# Nanobody substitutions against a Thermosipho thioesterase-like protein

The target was the fluoroacetyl-CoA-specific thioesterase-like domain-containing protein from Thermosipho.

Target sequence, possibly a single domain: MWRKIEGISKTIDFTPDESYLWDEDDEMRNYHFVSSSSLARVAFKLGADMVKDFLPEDLISVVSEFTVKHYMPVVIGAKLVVGVRVKSVDGNMISFSGLITKDNKKVAEVEFTRVIVSRNYLRRKAVEETT

Starting nanobody, numbered sequentially along the chain: EVQLVESGGGLVKPGGSLRLSCAASGFTFSTYTMAWFRQAPGKEREFVSAINSDGSTYYADSVKGRFTISRDNAKNSLYLQMNSLRAEDTAVYYCAADRGIVVGRGLAPFFDYWGQGTLVTVSS

Modelled complex:
Amino acid sequence: MWRKIEGISKTIDFTPDESYLWDEDDEMRNYHFVSSSSLARVAFKLGADMVKDFLPEDLISVVSEFTVKHYMPVVIGAKLVVGVRVKSVDGNMISFSGLITKDNKKVAEVEFTRVIVSRNYLRRKAVEETT
Amino acid sequence: EVQLVESGGGLVKPGGSLRLSCAASGFTFSTYTMAWFRQAPGKEREFVSAINSDGSTYYADSVKGRFTISRDNAKNSLYLQMNSLRAEDTAVYYCAADRGIVVGRGLAPFFDYWGQGTLVTVSS
């Protein structure tokens, strides 16, 4: 079913707001840099949105692993392009390549895997963890 | 075999117009996103415009209001109408195709198929 997404991509324009701020250092916070983890999160969300259209209602995908290579700093308000492509589908595992650019220059690469799981399984695990 | 063949480039004066065409074959044209990219000498290839299979269109800020992308699925053809041309528009223009979706600007590495390009020169 979802094997049909192999090789499909999606790109969007993206402008990070303050929720994407790198704020680990008091001095550096004032320069409004975007964190590497925030860039990864954008790629993850785009991948989730793309996969959702190919999943039956009782299934959902979750990220199981990722790598971020952050090549160039960018600031809040920068006009970025974010794209993800499905590299391969192996059973319930979907591998993605993500690319983020500013002015045609590479900002970051995000490789990640989403695993398709049952919503019911997740609901049961959540109940078990709270009892 | 997939082929994309651009045509319509040439020399034009500032303020002039050109219409580029791209003839496509070897894939189901109507289901693909089509795009134009351009590359000026010594510069990176940059996004110009895209048209998705649903007809939605997107433009780089530098060309909005001057360029119009369109497609004719019956003729497997992509077009770019370029008006009010400027010296900064001088570049080789490439037709590109991808199965994905572009919302905003496109990313060249994500396009699977490329034409050989057609040169547009805007000069007095």

All structures and binding outcomes described here were predicted computationally, and none was measured.

## G104R

The first candidate put arginine in place of G104, a residue in the binder's CDR3 loop that only grazed target D13. It ranked far worse than the starting design, which remained the current lead. The variant could not be placed reliably on the target, so there were no new contacts to examine. The loop may need glycine's small size or backbone freedom here.

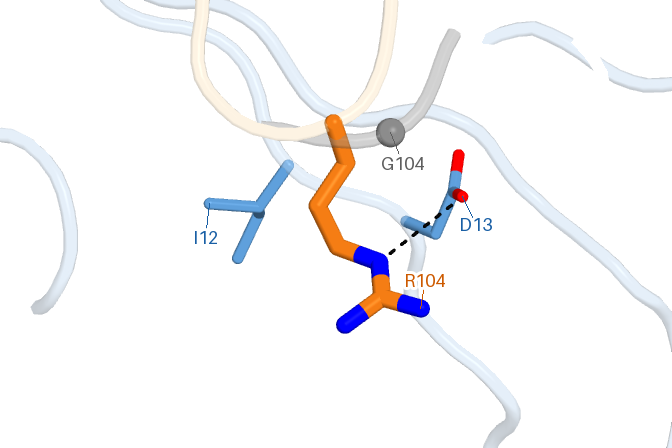
G104R beside target I12 and D13, with the old side chain in gray, the new one in orange and target residues in blue. These views use one predicted model apiece and draw its polar contacts as dashes; a bond that most other predictions lack is treated as absent in the text.

## V103E

V103 in CDR3 formed backbone-to-backbone hydrogen bonds with target T11 and D13, and its side chain rested against target I12. With glutamate there, predicted binding was improved, and this candidate became the current lead.

E103 kept the backbone bonds and lost the I12 packing, which does not by itself explain the gain. Its negative charge may have suited nearby target K10, although no steady salt bridge appeared in this candidate.

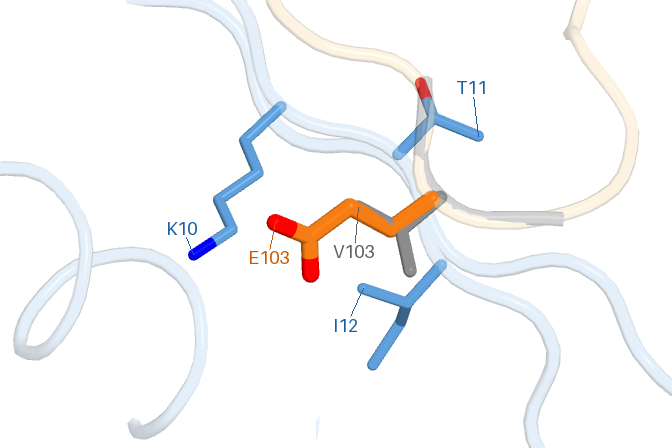
V103E with target K10, T11 and I12.

## F110P

Proline replaced CDR3 residue F110, which lay across target S9, G83, V84, R85 and L99 and hydrogen-bonded to R85 through its backbone. The candidate was predicted to bind much more weakly than the current lead and was dropped.

P110 retained only the backbone bond, and binder R105 and L107 also lost their packing against target V81. Proline probably could not cover the surface around target G83, where the lack of a side chain leaves room for a broad ring.

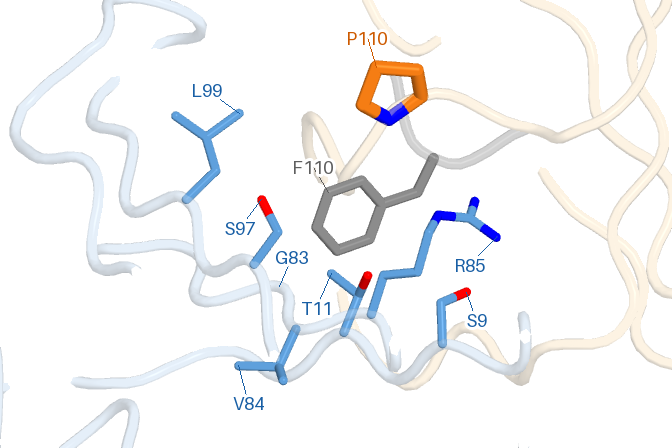
F110P among target S9, G83, V84, R85 and L99.

## G106K

This substitution introduced lysine at CDR3 residue G106, which had only marginal contact with target T11. Predicted binding was sharply reduced, and the current lead stood. No dependable bound arrangement emerged. A long, charged side chain may have been hard to accommodate in this part of the loop.

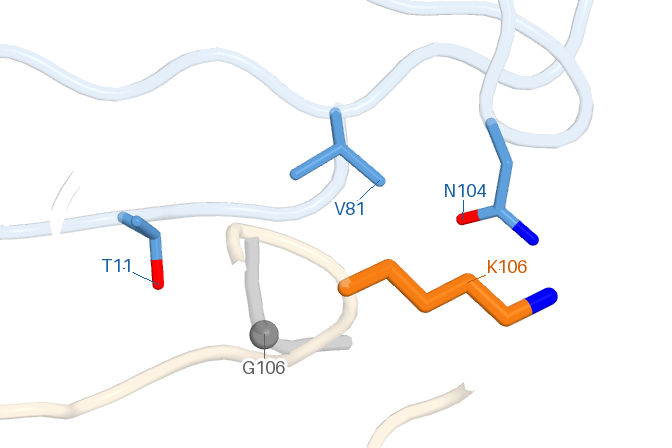
G106K near target T11, V81 and N104.

## D98L and G106A

Two CDR3 substitutions came together, D98L and G106A. D98 had formed a hydrogen bond with target S9 and a salt bridge with target R85, while G106 had brushed target T11. The pair ranked better, and both were carried into the current lead.

L98 made only light contact with target S9, as did A106 with target T11. However, binder R99 gained a hydrogen bond to the backbone of target K4 and a backbone-to-backbone bond with target S9. These may have outweighed the lost aspartate contacts, but this candidate alone could not separate the effects of the two substitutions.

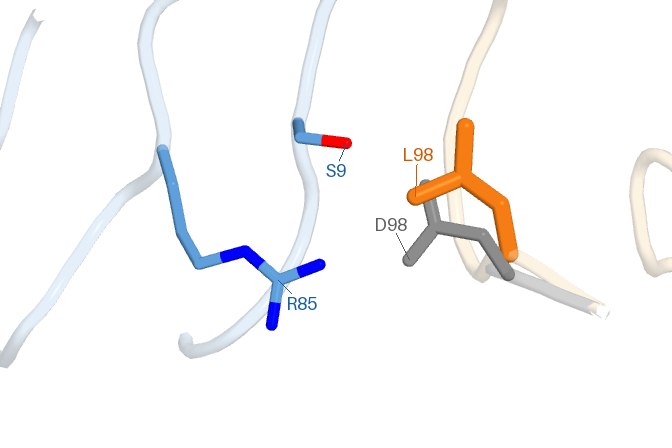
D98L with target S9 and R85.

## A108S

CDR3 residue A108, which had no persistent contact with the target, was changed to serine. Predicted binding was essentially unchanged, so the current lead kept alanine. S108 did not engage the target either, which probably explains why exchanging one small side chain for another mattered little.

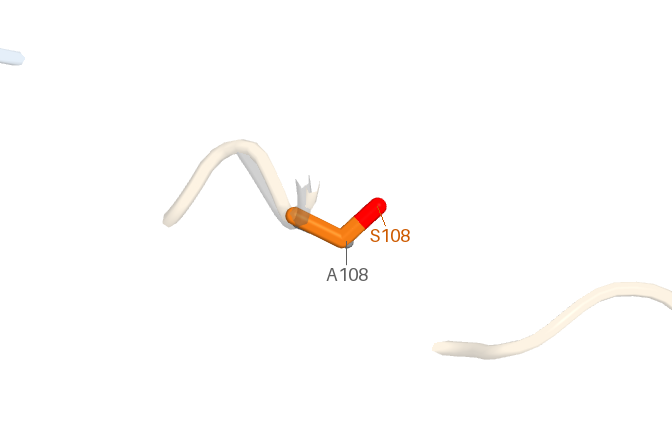
A108S, with no target residue near enough to be drawn.

## L107F

Phenylalanine was substituted for L107, a CDR3 residue nestled among target T11, V81, L99 and T101. The result ranked far below the current lead and was set aside. It gave no trustworthy model of the complex. Both side chains are hydrophobic, so shape was the likelier problem: a larger, rigid ring may not fit the space that leucine occupied.

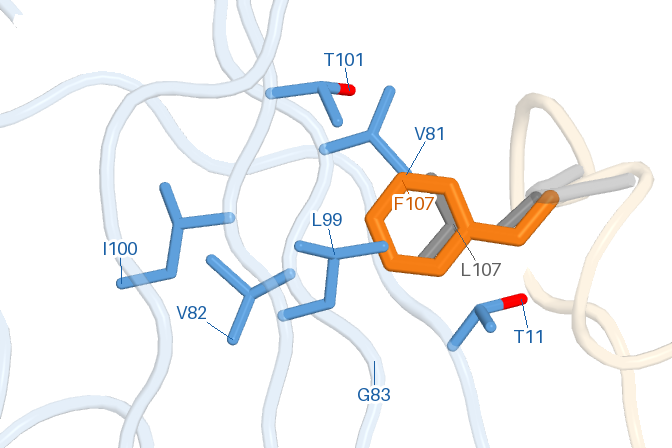
L107F among target T11, V81, L99 and T101.

## G104V

Valine was tried at CDR3 position 104, where glycine still made only glancing contact with target D13. Much weaker binding was predicted, and glycine stayed. As with arginine, the binder's placement was uncertain. Because valine is uncharged and much shorter than arginine, the shared result suggested that losing glycine was itself the problem.

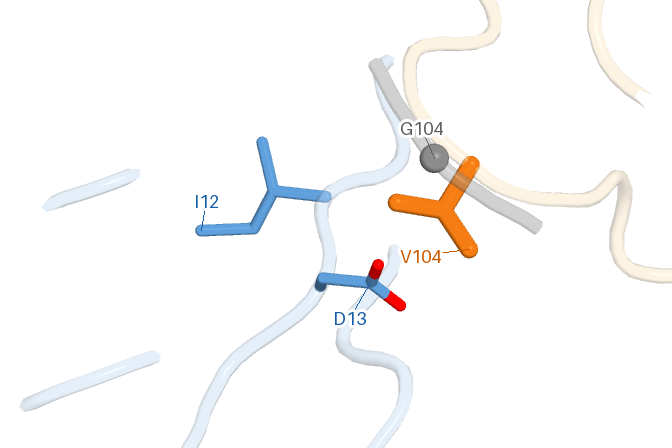
G104V beside target I12 and D13.

## R105V

CDR3 residue R105 engaged target D13 through a backbone hydrogen bond and a salt bridge, and it also leaned on target V81. Replacing it with valine greatly reduced predicted binding, leaving the current lead in place.

No reliable complex was obtained, so contacts could not establish the cause. A short side chain that branches close to the backbone may have failed to reach V81 or may have distorted the loop.

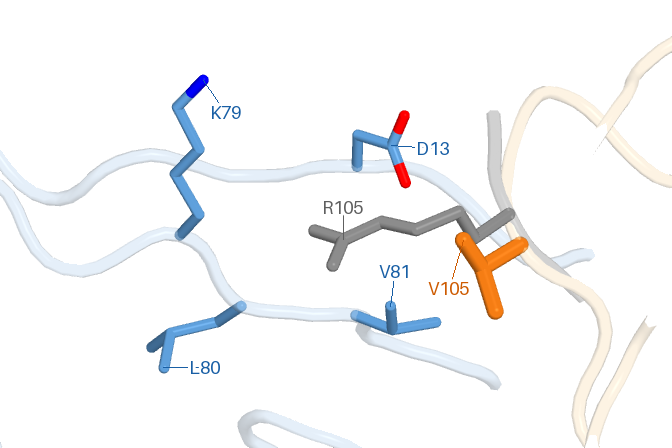
R105V with target D13, K79, L80 and V81.

## F110N

Asparagine took the place of F110, the CDR3 residue covering target S9, G83, V84, R85 and L99. This candidate ranked far worse than the current lead and was not kept.

N110 preserved the S9 contact and the backbone bond to R85 but lost the remaining packing. A new salt bridge between binder E103 and target K10 did not compensate. Together with the proline result, this pointed to a need for a large nonpolar surface at position 110.

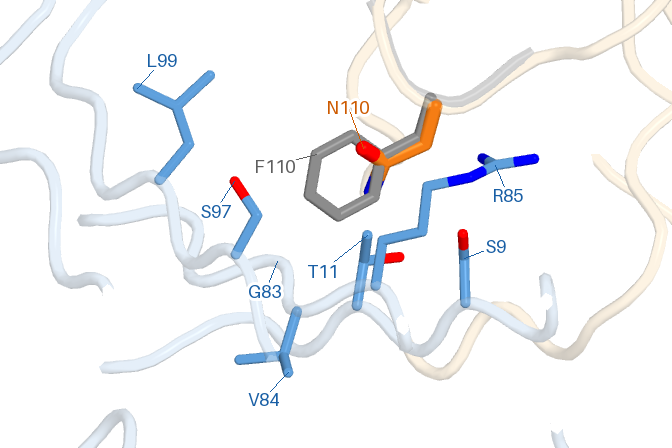
F110N facing target S9, G83, V84, R85 and L99.

## R99Y

Binder R99, in CDR3, was changed to tyrosine. Its side chain had hydrogen-bonded to the backbone of target K4 and E6 and lain against target I8, while its own backbone paired with that of target S9. Predicted binding fell steeply, and the current lead retained arginine.

Y99 kept the I8 and S9 contacts but lost the bonds to K4 and E6. Elsewhere, binder E103 gained packing and a salt bridge with target K10, and the backbone of binder R105 bonded to target T11. These gains apparently could not replace arginine's guanidinium group, which is well suited to donating hydrogen bonds to backbone carbonyls.

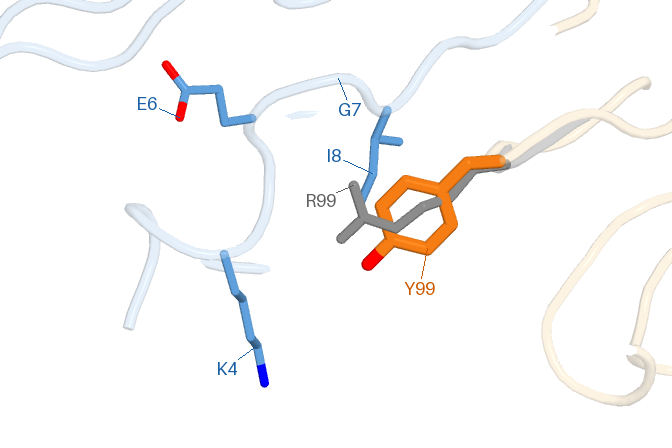
R99Y with target K4, E6, G7 and I8.

## G104K

Lysine replaced G104, the CDR3 glycine that skimmed target D13. The candidate ranked far worse, and the current lead was unaffected. Once more, no convincing binding geometry was found. With arginine, valine and lysine all behaving alike, a plausible reading was that the loop bends here in a way that favors glycine.

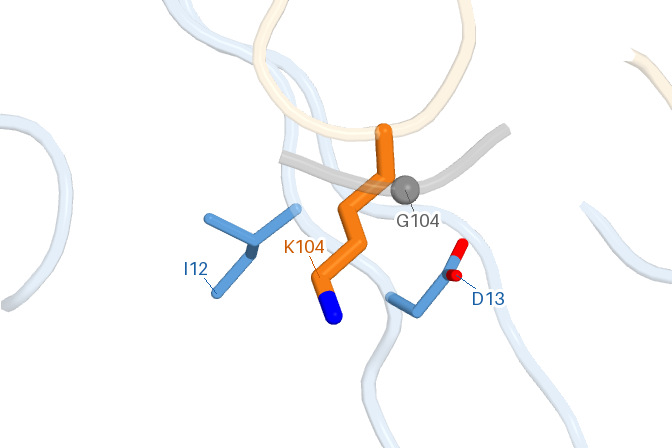
G104K beside target I12 and D13.

## R99G

This substitution removed the side chain of CDR3 residue R99, which contacted target I8 and the backbone of K4 and E6 while its main chain paired with target S9. The variant was predicted to bind far more weakly and was discarded.

Its position on the target could not be assigned with confidence. Like the tyrosine result, this was consistent with a need for arginine's reach and hydrogen bond donors. Glycine may also have loosened the loop.

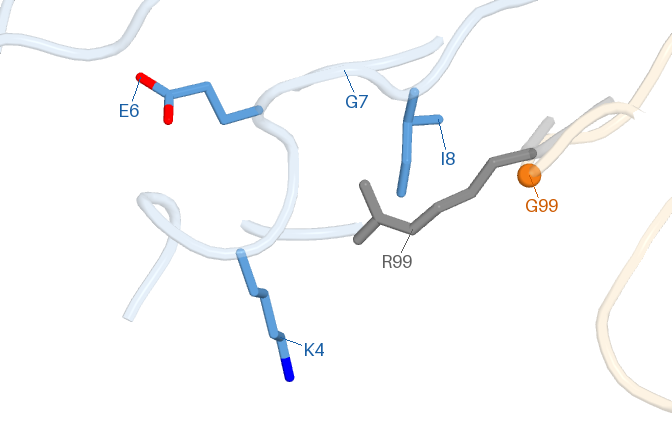
R99G laid onto the earlier design's pose, with target K4, E6, G7 and I8.

## L98D

CDR3 residue L98, in faint contact with target S9, was returned to aspartate while A106 was retained. The reversion ranked far worse than the current lead, so leucine stayed.

D98 recovered its hydrogen bond to target S9 and its salt bridge with target R85, and binder E103 gained a salt bridge with target K10. However, binder R99 lost its bonds to the backbone of target K4 and S9. This isolated a contribution from leucine, at least with A106 present. Aspartate's own favorable-looking contacts may have held the loop in a position that kept R99 from seating.

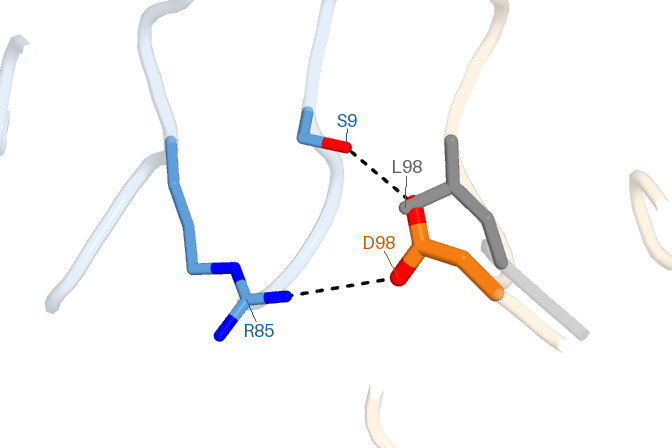
L98D with target S9 and R85.

## I101T

Threonine replaced binder I101, a CDR3 residue whose backbone paired with that of target S9 and T11. The two designs ranked about equally, and the current lead kept isoleucine. Threonine made the same backbone bonds. Both residues are beta-branched and suit an extended strand, which may have mattered more here than polarity.

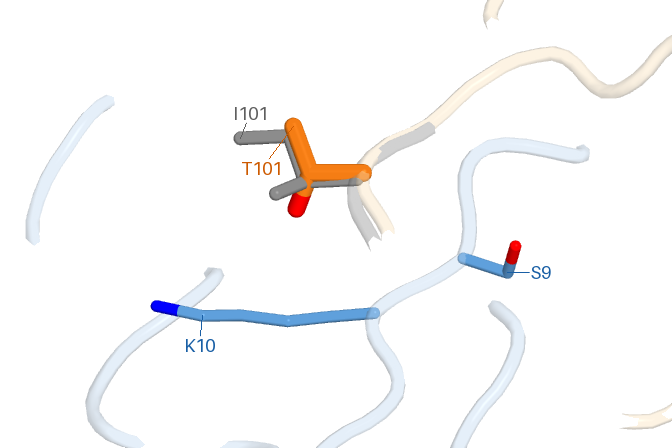
I101T beside target S9 and K10.

## R105Y

Tyrosine was introduced at CDR3 residue R105, which rested on target V81 and held target D13 by a salt bridge and a backbone hydrogen bond. The candidate was predicted to bind more tightly and became the current lead.

Y105 kept the backbone bond and the V81 packing, so the salt bridge was evidently dispensable. The contacts did not fully explain the improvement. A flat ring may cover V81 better than flexible arginine does, whereas valine may have been too short.

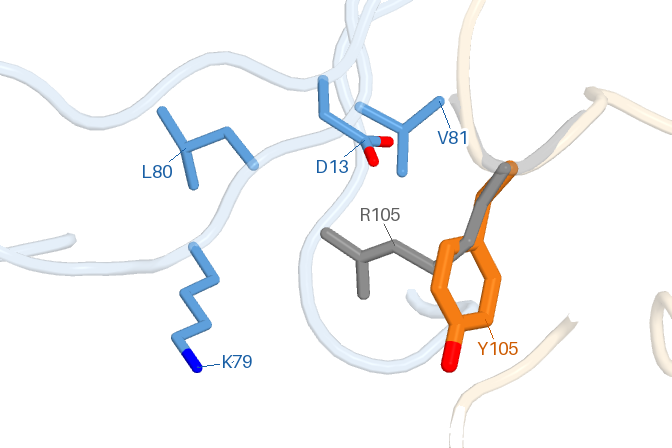
R105Y with target D13, K79, L80 and V81.

## D98L, V103E, R105Y and G106A together

The best design overall carried these four CDR3 substitutions. It ranked far better than the starting nanobody, and its interface was predicted with confidence.

Final sequence: EVQLVESGGGLVKPGGSLRLSCAASGFTFSTYTMAWFRQAPGKEREFVSAINSDGSTYYADSVKGRFTISRDNAKNSLYLQMNSLRAEDTAVYYCAALRGIVEGYALAPFFDYWGQGTLVTVSS

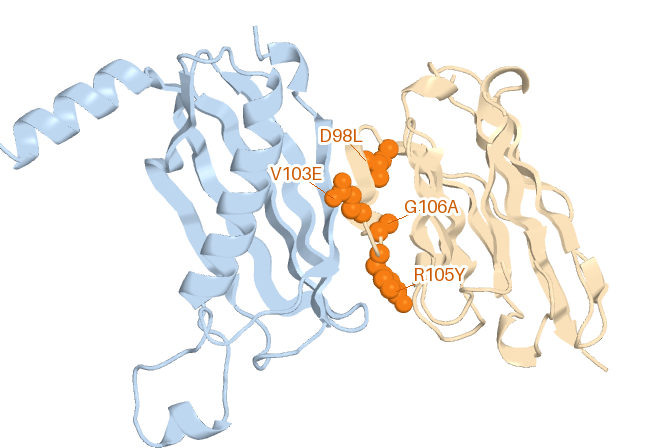
The whole final complex, with the target in pale blue, the binder in pale orange and the side chains that differ from the start as orange spheres.

## What the predictions favored

The predictions favored a CDR3 that ran along the target's S9 to D13 strand. In the final design, binder R99, I101 and E103 paired backbone to backbone with this strand at S9 and T11, and the backbone of binder Y105 bonded to target D13. Binder P109 touched target L99 and, like F110, bonded through its backbone to target R85. The framework added a backbone hydrogen bond from R45 to target N104.

Among binder side chains, the predictions favored phenylalanine at 110 over the surface around target G83, leucine at 107 between target T11, V81, L99 and T101, and tyrosine at 105 against target V81. They also favored arginine at 99 to reach the backbone of target K4 and E6, leucine beside it at 98, and glutamate over valine at 103. Position 104 did best as glycine, and position 106 accommodated glycine or alanine. Threonine at 101 and serine at 108 were tolerated.

The changes to avoid, on these predictions, were replacing G104 or R99, putting a long charged residue at 106, enlarging L107 to a ring, shrinking the side chain at 105 or 110, and restoring aspartate at 98 despite the salt bridge it offered.